# Fitting a helical minibinder to an SCP2 domain

The site on this SCP2 domain-containing protein from Pseudomonadota posed a mixed chemical problem: a binder had to cover a surface rich in methionine, leucine, isoleucine and phenylalanine while accommodating the basic side chains, hydroxyls and backbone groups around it.

Target sequence: MSVQEIADKIRSRVASAGFDRSVKFDTGADGVIVIDGADVSTADAPADCTIKLSLDDLDSLISGDLNPTMAFMTGKIKVEGDMSVAMALSQLIG

Starting minibinder, 75 residues: SEEEEADEREGRRVARRARRVFRYYQRLLASGGAPRSVIPAVRKELESLIVIFIILLLRRLIREDEEAEREEENN

Modelled complex:
């Protein structure tokens, strides 16, 4: 999936969640997904917390073909910025 | 399905642990007395937990959207 397709698939649930911070998934040249409050966008913008990984890895993680623990342990994923902001996404889990 | 329920349970479990580790991490930063090796290790564990629950959350959100789209097409 492209970053636009992923953004489109999560937009309605993010919109209903009442999130008030910003988190960005940064796949480099393949684009970004920015969750800013109730909005999901593929226009690059600053965010409070950024998660960096390749789009191929993101797609594999979503499909279940790549284990998230292994991806992090092997250095495929980097977390930058304010982790308290990323913790706020746990509200969406319940 | 059993797989979807397992993902949701794991996501909740991981999020709860991440919140506990995050509170501990904040106390370490505030204390000023933590051993130098402990802070980076706890930060690394916290980053791992954050990555895991966020990916499980994305899987769930995408799955729910796809299920909703299928229901609209069948009506």
């Amino acid at each position: 999936m492209s970053v636009q397709e992923i953004a489109d698939k999560i937009r309605s649930r993010v919109a209903s969640a009442g999130f008030d911070r910003s988190v960005k998934f940064d796949t480099g040249a393949d684009g970004v997904i920015v969750i800013d409050g109730a909005d999901v966008s593929t226009a690059d913008a600053p965010a409070d917390c950024t998660i960096k990984l390749s789009l191929d890895d993101l797609d594999s993680l979503i499909s279940g073909d790549l284990n998230p623990t292994m991806a992090f342990m092997t250095g495929k994923i980097k977390v930058e910025g304010d982790m308290s902001v990323a913790m706020a996404l746990s509200q969406l889990i319940g | 399905s059993e797989e979807e329920e397992a993902d949701e349970r794991e996501g909740r479990r991981v999020a709860r642990r991440a919140r506990r580790v995050f509170r501990y991490y904040q106390r370490l930063l505030a204390s000023g007395g933590a051993p130098r090796s402990v802070i980076p290790a706890v930060r690394k564990e916290l980053e791992s937990l954050i990555v895991i629950f966020i990916i499980l959350l994305l899987r769930r959100l995408i799955r729910e959207d796809e299920e909703a789209e299928r229901e609209e097409e069948n009506n």

Every structure and outcome here was computed, and none was tested at the bench. Each variant was made from, and compared with, the best design so far, the incumbent.

## 1. Arg59Pro

Against the starting design, Arg59Pro lost heavily on predicted binding. In the binder's second helix, Arg59 had hydrogen-bonded to the backbone of target Leu61 and rested against target Ile62. With proline, the complex could not be modelled reliably. Proline lacks an amide hydrogen and probably disrupted the main binding helix.

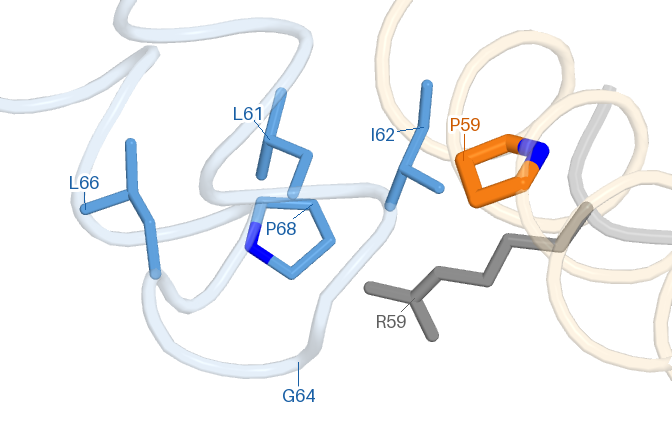
Arg59Pro, with the old side chain gray, the new one orange, and target Leu61, Ile62, Gly64, Leu66 and Pro68 blue. Throughout, dashed lines are the polar contacts of just the one model drawn; only those that persist from model to model count as bonds in the text.

## 2. Leu61Ala/Asp65Gln

The computed binding verdict on Leu61Ala/Asp65Gln was a large improvement, making it the incumbent. Late in the second helix, alanine kept leucine's contacts with target Ile10 and Arg13, while glutamine stayed against target Lys9 and added a hydrogen bond to target Ser12. Elsewhere, binder Arg43 gained a bond to the backbone of target Gly81, and binder Arg19 lost one to target Ser90. Neither substitution could be credited alone.

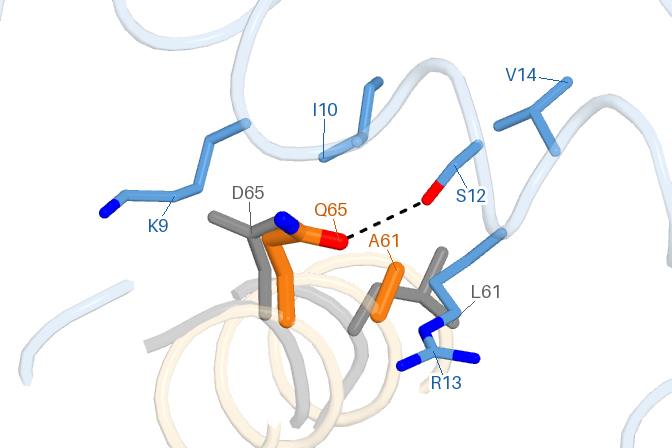
Leu61Ala/Asp65Gln beside target Lys9, Ile10, Ser12 and Arg13.

## 3. Ile52Glu

Ile52Glu lowered predicted affinity relative to the incumbent. This second-helix isoleucine had only grazed target Pro68 and Thr69. Glutamate hydrogen-bonded to that threonine, but binder Arg59 and Arg60 lost bonds to the target backbone. The new bond perhaps could not repay those losses and the cost of partly desolvating a carboxylate.

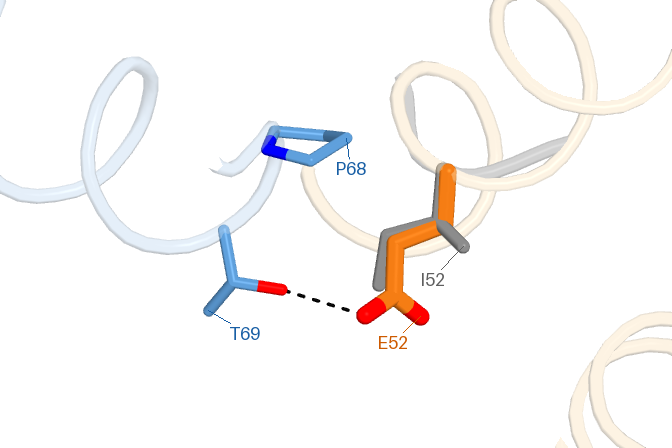
Ile52Glu with target Pro68 and Thr69.

## 4. Tyr25Phe/Val51Ala

In terms of modelled binding, Tyr25Phe/Val51Ala was a step backward. In the first helix, either ring at position 25 lay against target Met83. In the second, Ala51 kept valine's contact with target Ile77 but no longer reached target Pro68, and binder Arg59 and Arg60 again lost bonds to the target backbone. Thinner packing was a plausible cause, though the missing hydroxyl could not be excluded.

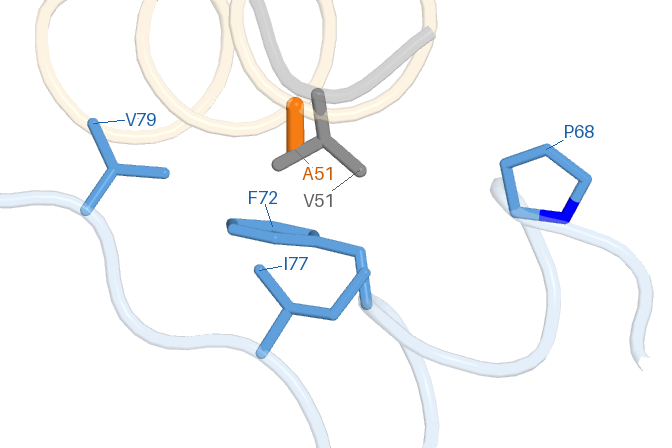
Val51Ala among target Pro68, Phe72, Ile77 and Val79.

## 5. Lys44Asn

Against the incumbent, Lys44Asn roughly tied on predicted binding and was not kept. Both side chains leaned from the second helix onto target Phe72, suggesting that this contact needed neither lysine's length nor its charge.

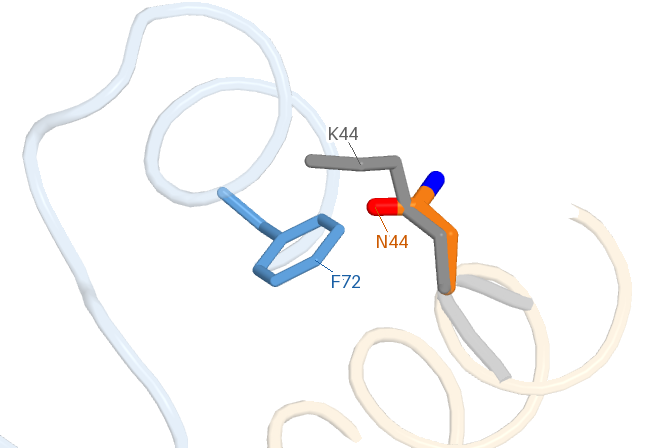
Lys44Asn next to target Phe72.

## 6. Ile54Ala

The verdict on Ile54Ala was improved predicted binding, and it was carried forward. From the middle of the second helix, isoleucine had contacted target Val23, Phe25 and Ile51, whereas alanine touched only Phe25. Other contacts shifted: binder Leu56 and Arg60 met target Ile93 as binder Leu57 left it, and binder Gln65 gained a hydrogen bond to target Arg13. The smaller side chain may have let the helix settle more comfortably.

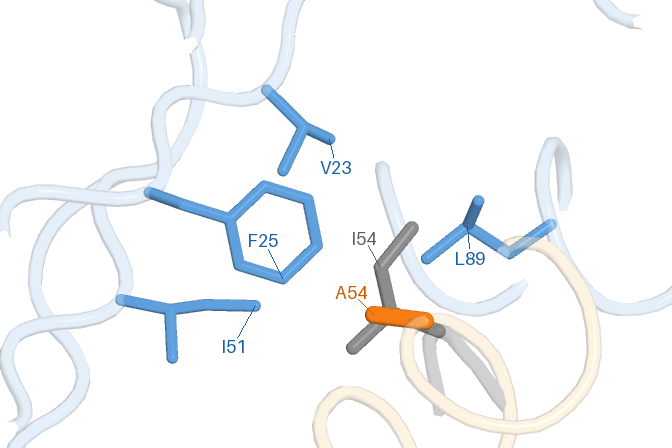
Ile54Ala facing target Val23, Phe25, Ile51 and Leu89.

## 7. Ala61Leu

Ala61Leu neither raised nor lowered expected affinity appreciably, so alanine stayed. Restoring the binder's original leucine preserved contacts with target Ile10 and Arg13 and added target Val14, while binder Leu58 lost target Ile10. This hinted that the second variant's gain owed more to Asp65Gln, although the background had since changed.

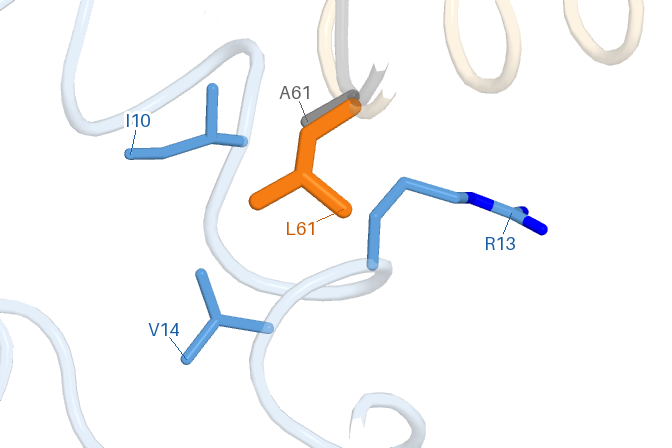
Ala61Leu with target Ile10, Arg13 and Val14.

## 8. Gln65Arg

For computed binding, Gln65Arg was neither a gain nor a loss, and glutamine remained. Arginine kept the contact with target Lys9 but gave up the hydrogen bonds to target Ser12 and Arg13, while binder Glu64 formed a salt bridge with that Arg13. Either the bridge compensated or glutamine's bonds were worth little.

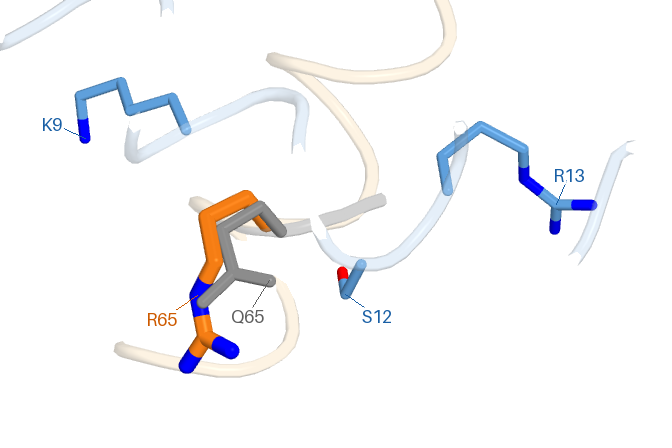
Gln65Arg near target Lys9, Ser12 and Arg13.

## 9. Ile50Glu

Against the incumbent, Ile50Glu lost on predicted binding. This second-helix isoleucine had nestled among target Cys49, Ile51, Met83 and Ala86. Glutamate touched target Cys49, Val85 and Ala86, abandoning the two larger hydrophobic partners. Placing a charge in such nonpolar surroundings, with no countercharge, was probably costly.

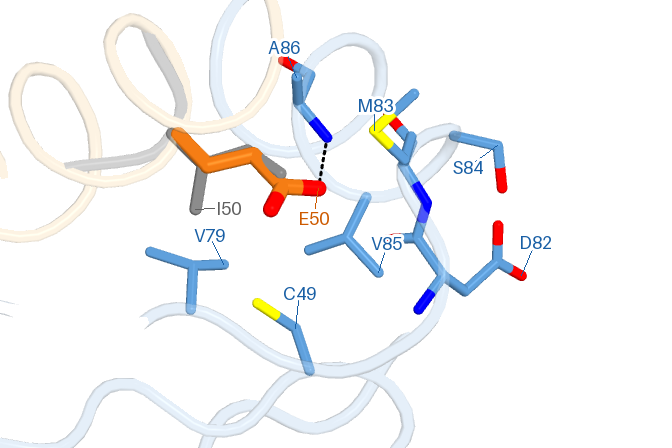
Ile50Glu with target Cys49, Met83, Val85, Ala86 and their neighbours.

## 10. Phe53Leu

The modelled binding verdict on Phe53Leu was an improvement, and it became the incumbent. From the second helix, leucine met the same target residues as phenylalanine: Leu89, Ser90 and Ile93. In the binder's first helix, Ala15 now reached target Ile93, and Arg19 hydrogen-bonded to the side chain and backbone of target Ser90. Removing the rigid ring may have let that helix approach.

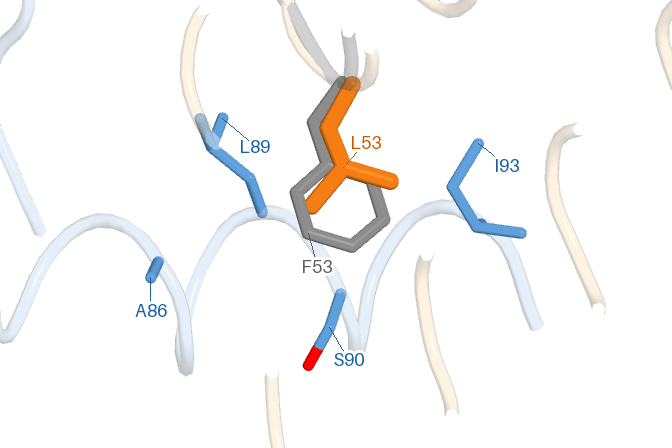
Phe53Leu against target Ala86, Leu89, Ser90 and Ile93.

## 11. Arg60His/Glu66Lys

With Arg60His/Glu66Lys, both in the second helix, predicted affinity fell. Arg60 had touched target Ile93 and hydrogen-bonded to the backbones of target Leu92 and Ile93; the shorter histidine lay against target Arg13 instead. Glu66 had contacted target Lys9, whereas lysine found no steady partner. Lost hydrogen bonds, repulsion between like charges, or both could have been responsible.

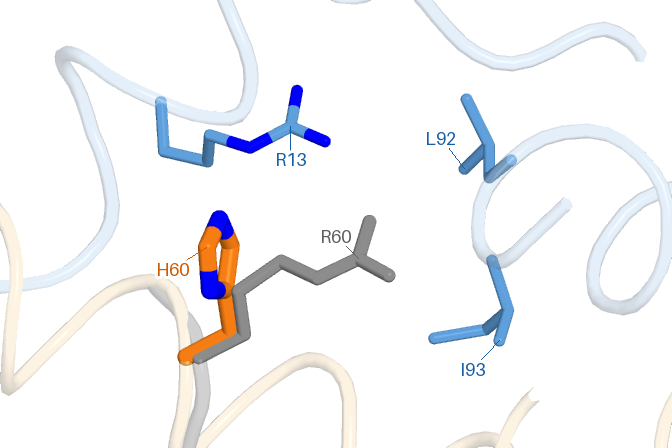
Arg60His with target Arg13, Leu92 and Ile93.

## 12. Ile50Trp/Ile62Trp

In terms of expected binding, Ile50Trp/Ile62Trp was a long step backward. Trp50 left target Met83 but added target Val23, Ile51, Val79, Val85 and Leu89. Further along the helix, Trp62 traded target Ile10 for Met1 and Ile6. Meanwhile binder Ala54 lost target Phe25, and binder Arg59 lost its bond to the backbone of target Ile62. Despite their wider reach, one or both indoles may have propped the helix out of position.

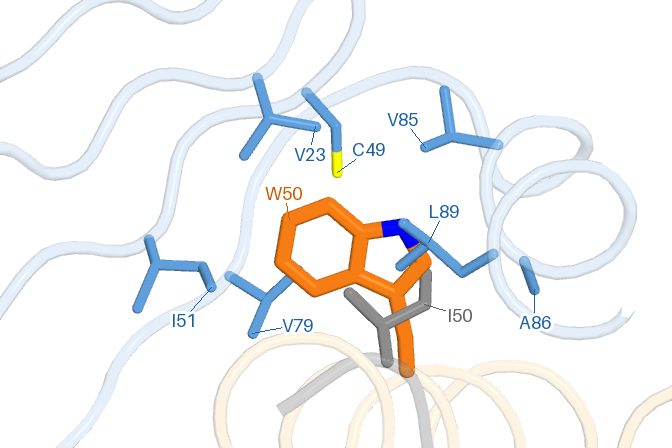
Ile50Trp among target Val23, Cys49, Ile51, Val79, Val85, Ala86 and Leu89.

## 13. Gly11Leu/Ser48Tyr

Against the incumbent, Gly11Leu/Ser48Tyr about tied on computed binding and was set aside. In the first helix, Leu11 firmed up glycine's marginal contact with target Ile93. In the second, Tyr48 retained serine's contact with target Phe72, reached target Met73 and hydrogen-bonded to target Thr69. Binder Arg19, Arg59 and Arg60 each lost hydrogen bonding, possibly cancelling those gains.

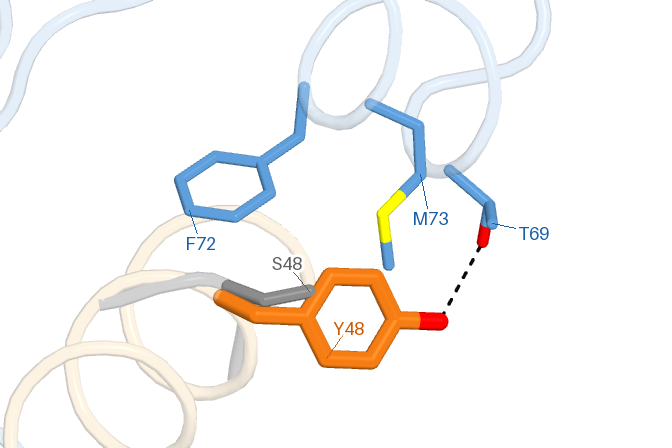
Ser48Tyr beside target Thr69, Phe72 and Met73.

## 14. Ala18Tyr

The verdict on Ala18Tyr was weaker predicted binding. This first-helix alanine had just brushed target Ala86 and Ser90. Tyrosine lay against target Ala86 and Met87 and hydrogen-bonded to the backbones of target Met83 and Met87. However, binder Arg19 lost its bonds to target Ser90, and binder Tyr25 left target Met83, suggesting that the ring displaced its own helix.

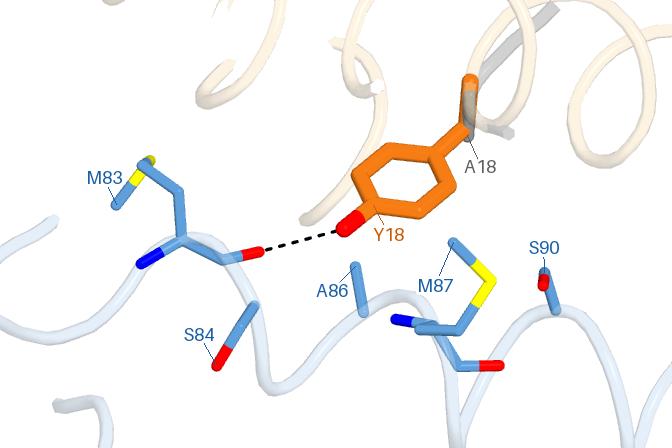
Ala18Tyr with target Met83, Ala86, Met87 and Ser90.

## 15. Ala61Met

Ala61Met left modelled affinity about level, and the incumbent stood. Like leucine, methionine added target Val14 to the contacts with target Ile10 and Arg13. That arginine gained a hydrogen bond with the backbone of binder Glu64 and lost one with binder Gln65. The position seemed to accept extra hydrophobic bulk without rewarding it.

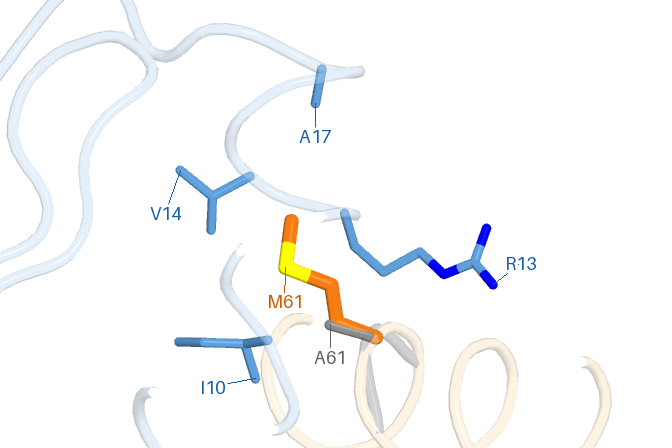
Ala61Met near target Ile10, Arg13, Val14 and Ala17.

## 16. Arg43Lys/Glu47Lys

In predicted binding, Arg43Lys/Glu47Lys was neither a gain nor a loss, and it was not adopted. Early in the second helix, Lys43 stayed against target Met83 but lost arginine's bond to the backbone of target Gly81. Lys47 kept glutamate's contacts with target Phe72, Val79 and Met83 and bonded to that valine's backbone. One hydrogen bond may simply have replaced another.

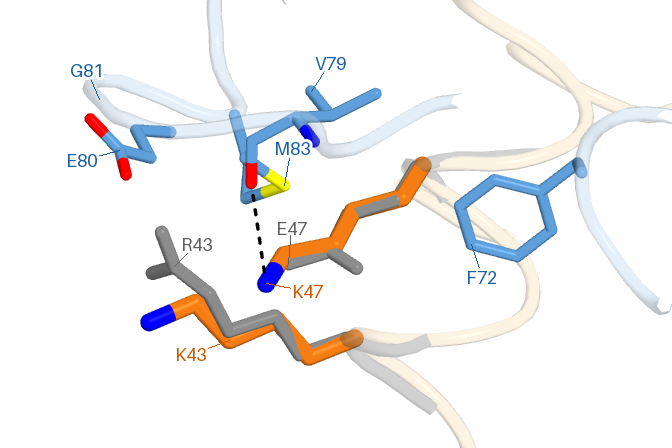
Arg43Lys/Glu47Lys with target Phe72, Val79, Gly81 and Met83.

## What the target wants from a binder

The best design was variant 10, carrying Phe53Leu/Ile54Ala/Leu61Ala/Asp65Gln. Its interface was confidently modelled, and its predicted binding was far better than that of the starting design.

Final sequence: SEEEEADEREGRRVARRARRVFRYYQRLLASGGAPRSVIPAVRKELESLIVILAILLLRRAIREQEEAEREEENN

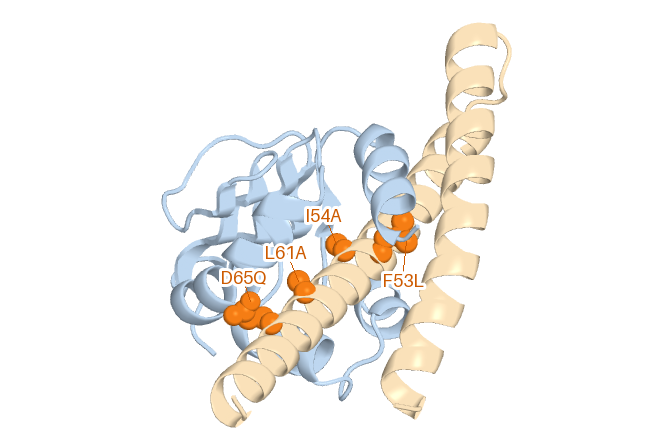
The final complex, with the target pale blue, the binder pale orange and side chains that differ from the start as orange spheres.

The predictions favored an unbroken second helix with a modestly sized aliphatic face: binder Ile50 against target Cys49, Met83 and Ala86, binder Leu53 against target Leu89 and Ile93, and binder Ala54 over target Phe25. Binder Val51, Ile55, Leu57, Leu58 and Ile62 completed that face. On the first helix, alanine was preferred to tyrosine at position 18, beside the hydrogen bonds from binder Arg19 to target Ser90.

At the edges, the favored design used Arg59 and Arg60 to bond to the target backbone and placed Glu66 near target Lys9. Binder position 65 accepted glutamine or arginine, position 61 alanine, leucine or methionine, and positions 43, 44 and 47 the polar replacements tried.

The predictions disfavored proline within the binding helix, glutamate at 50 or 52, and the pairs Tyr25Phe/Val51Ala, Arg60His/Glu66Lys and Ile50Trp/Ile62Trp. Added bulk often bought contacts without improving predicted binding, whereas smaller side chains at 53 and 54 did improve it.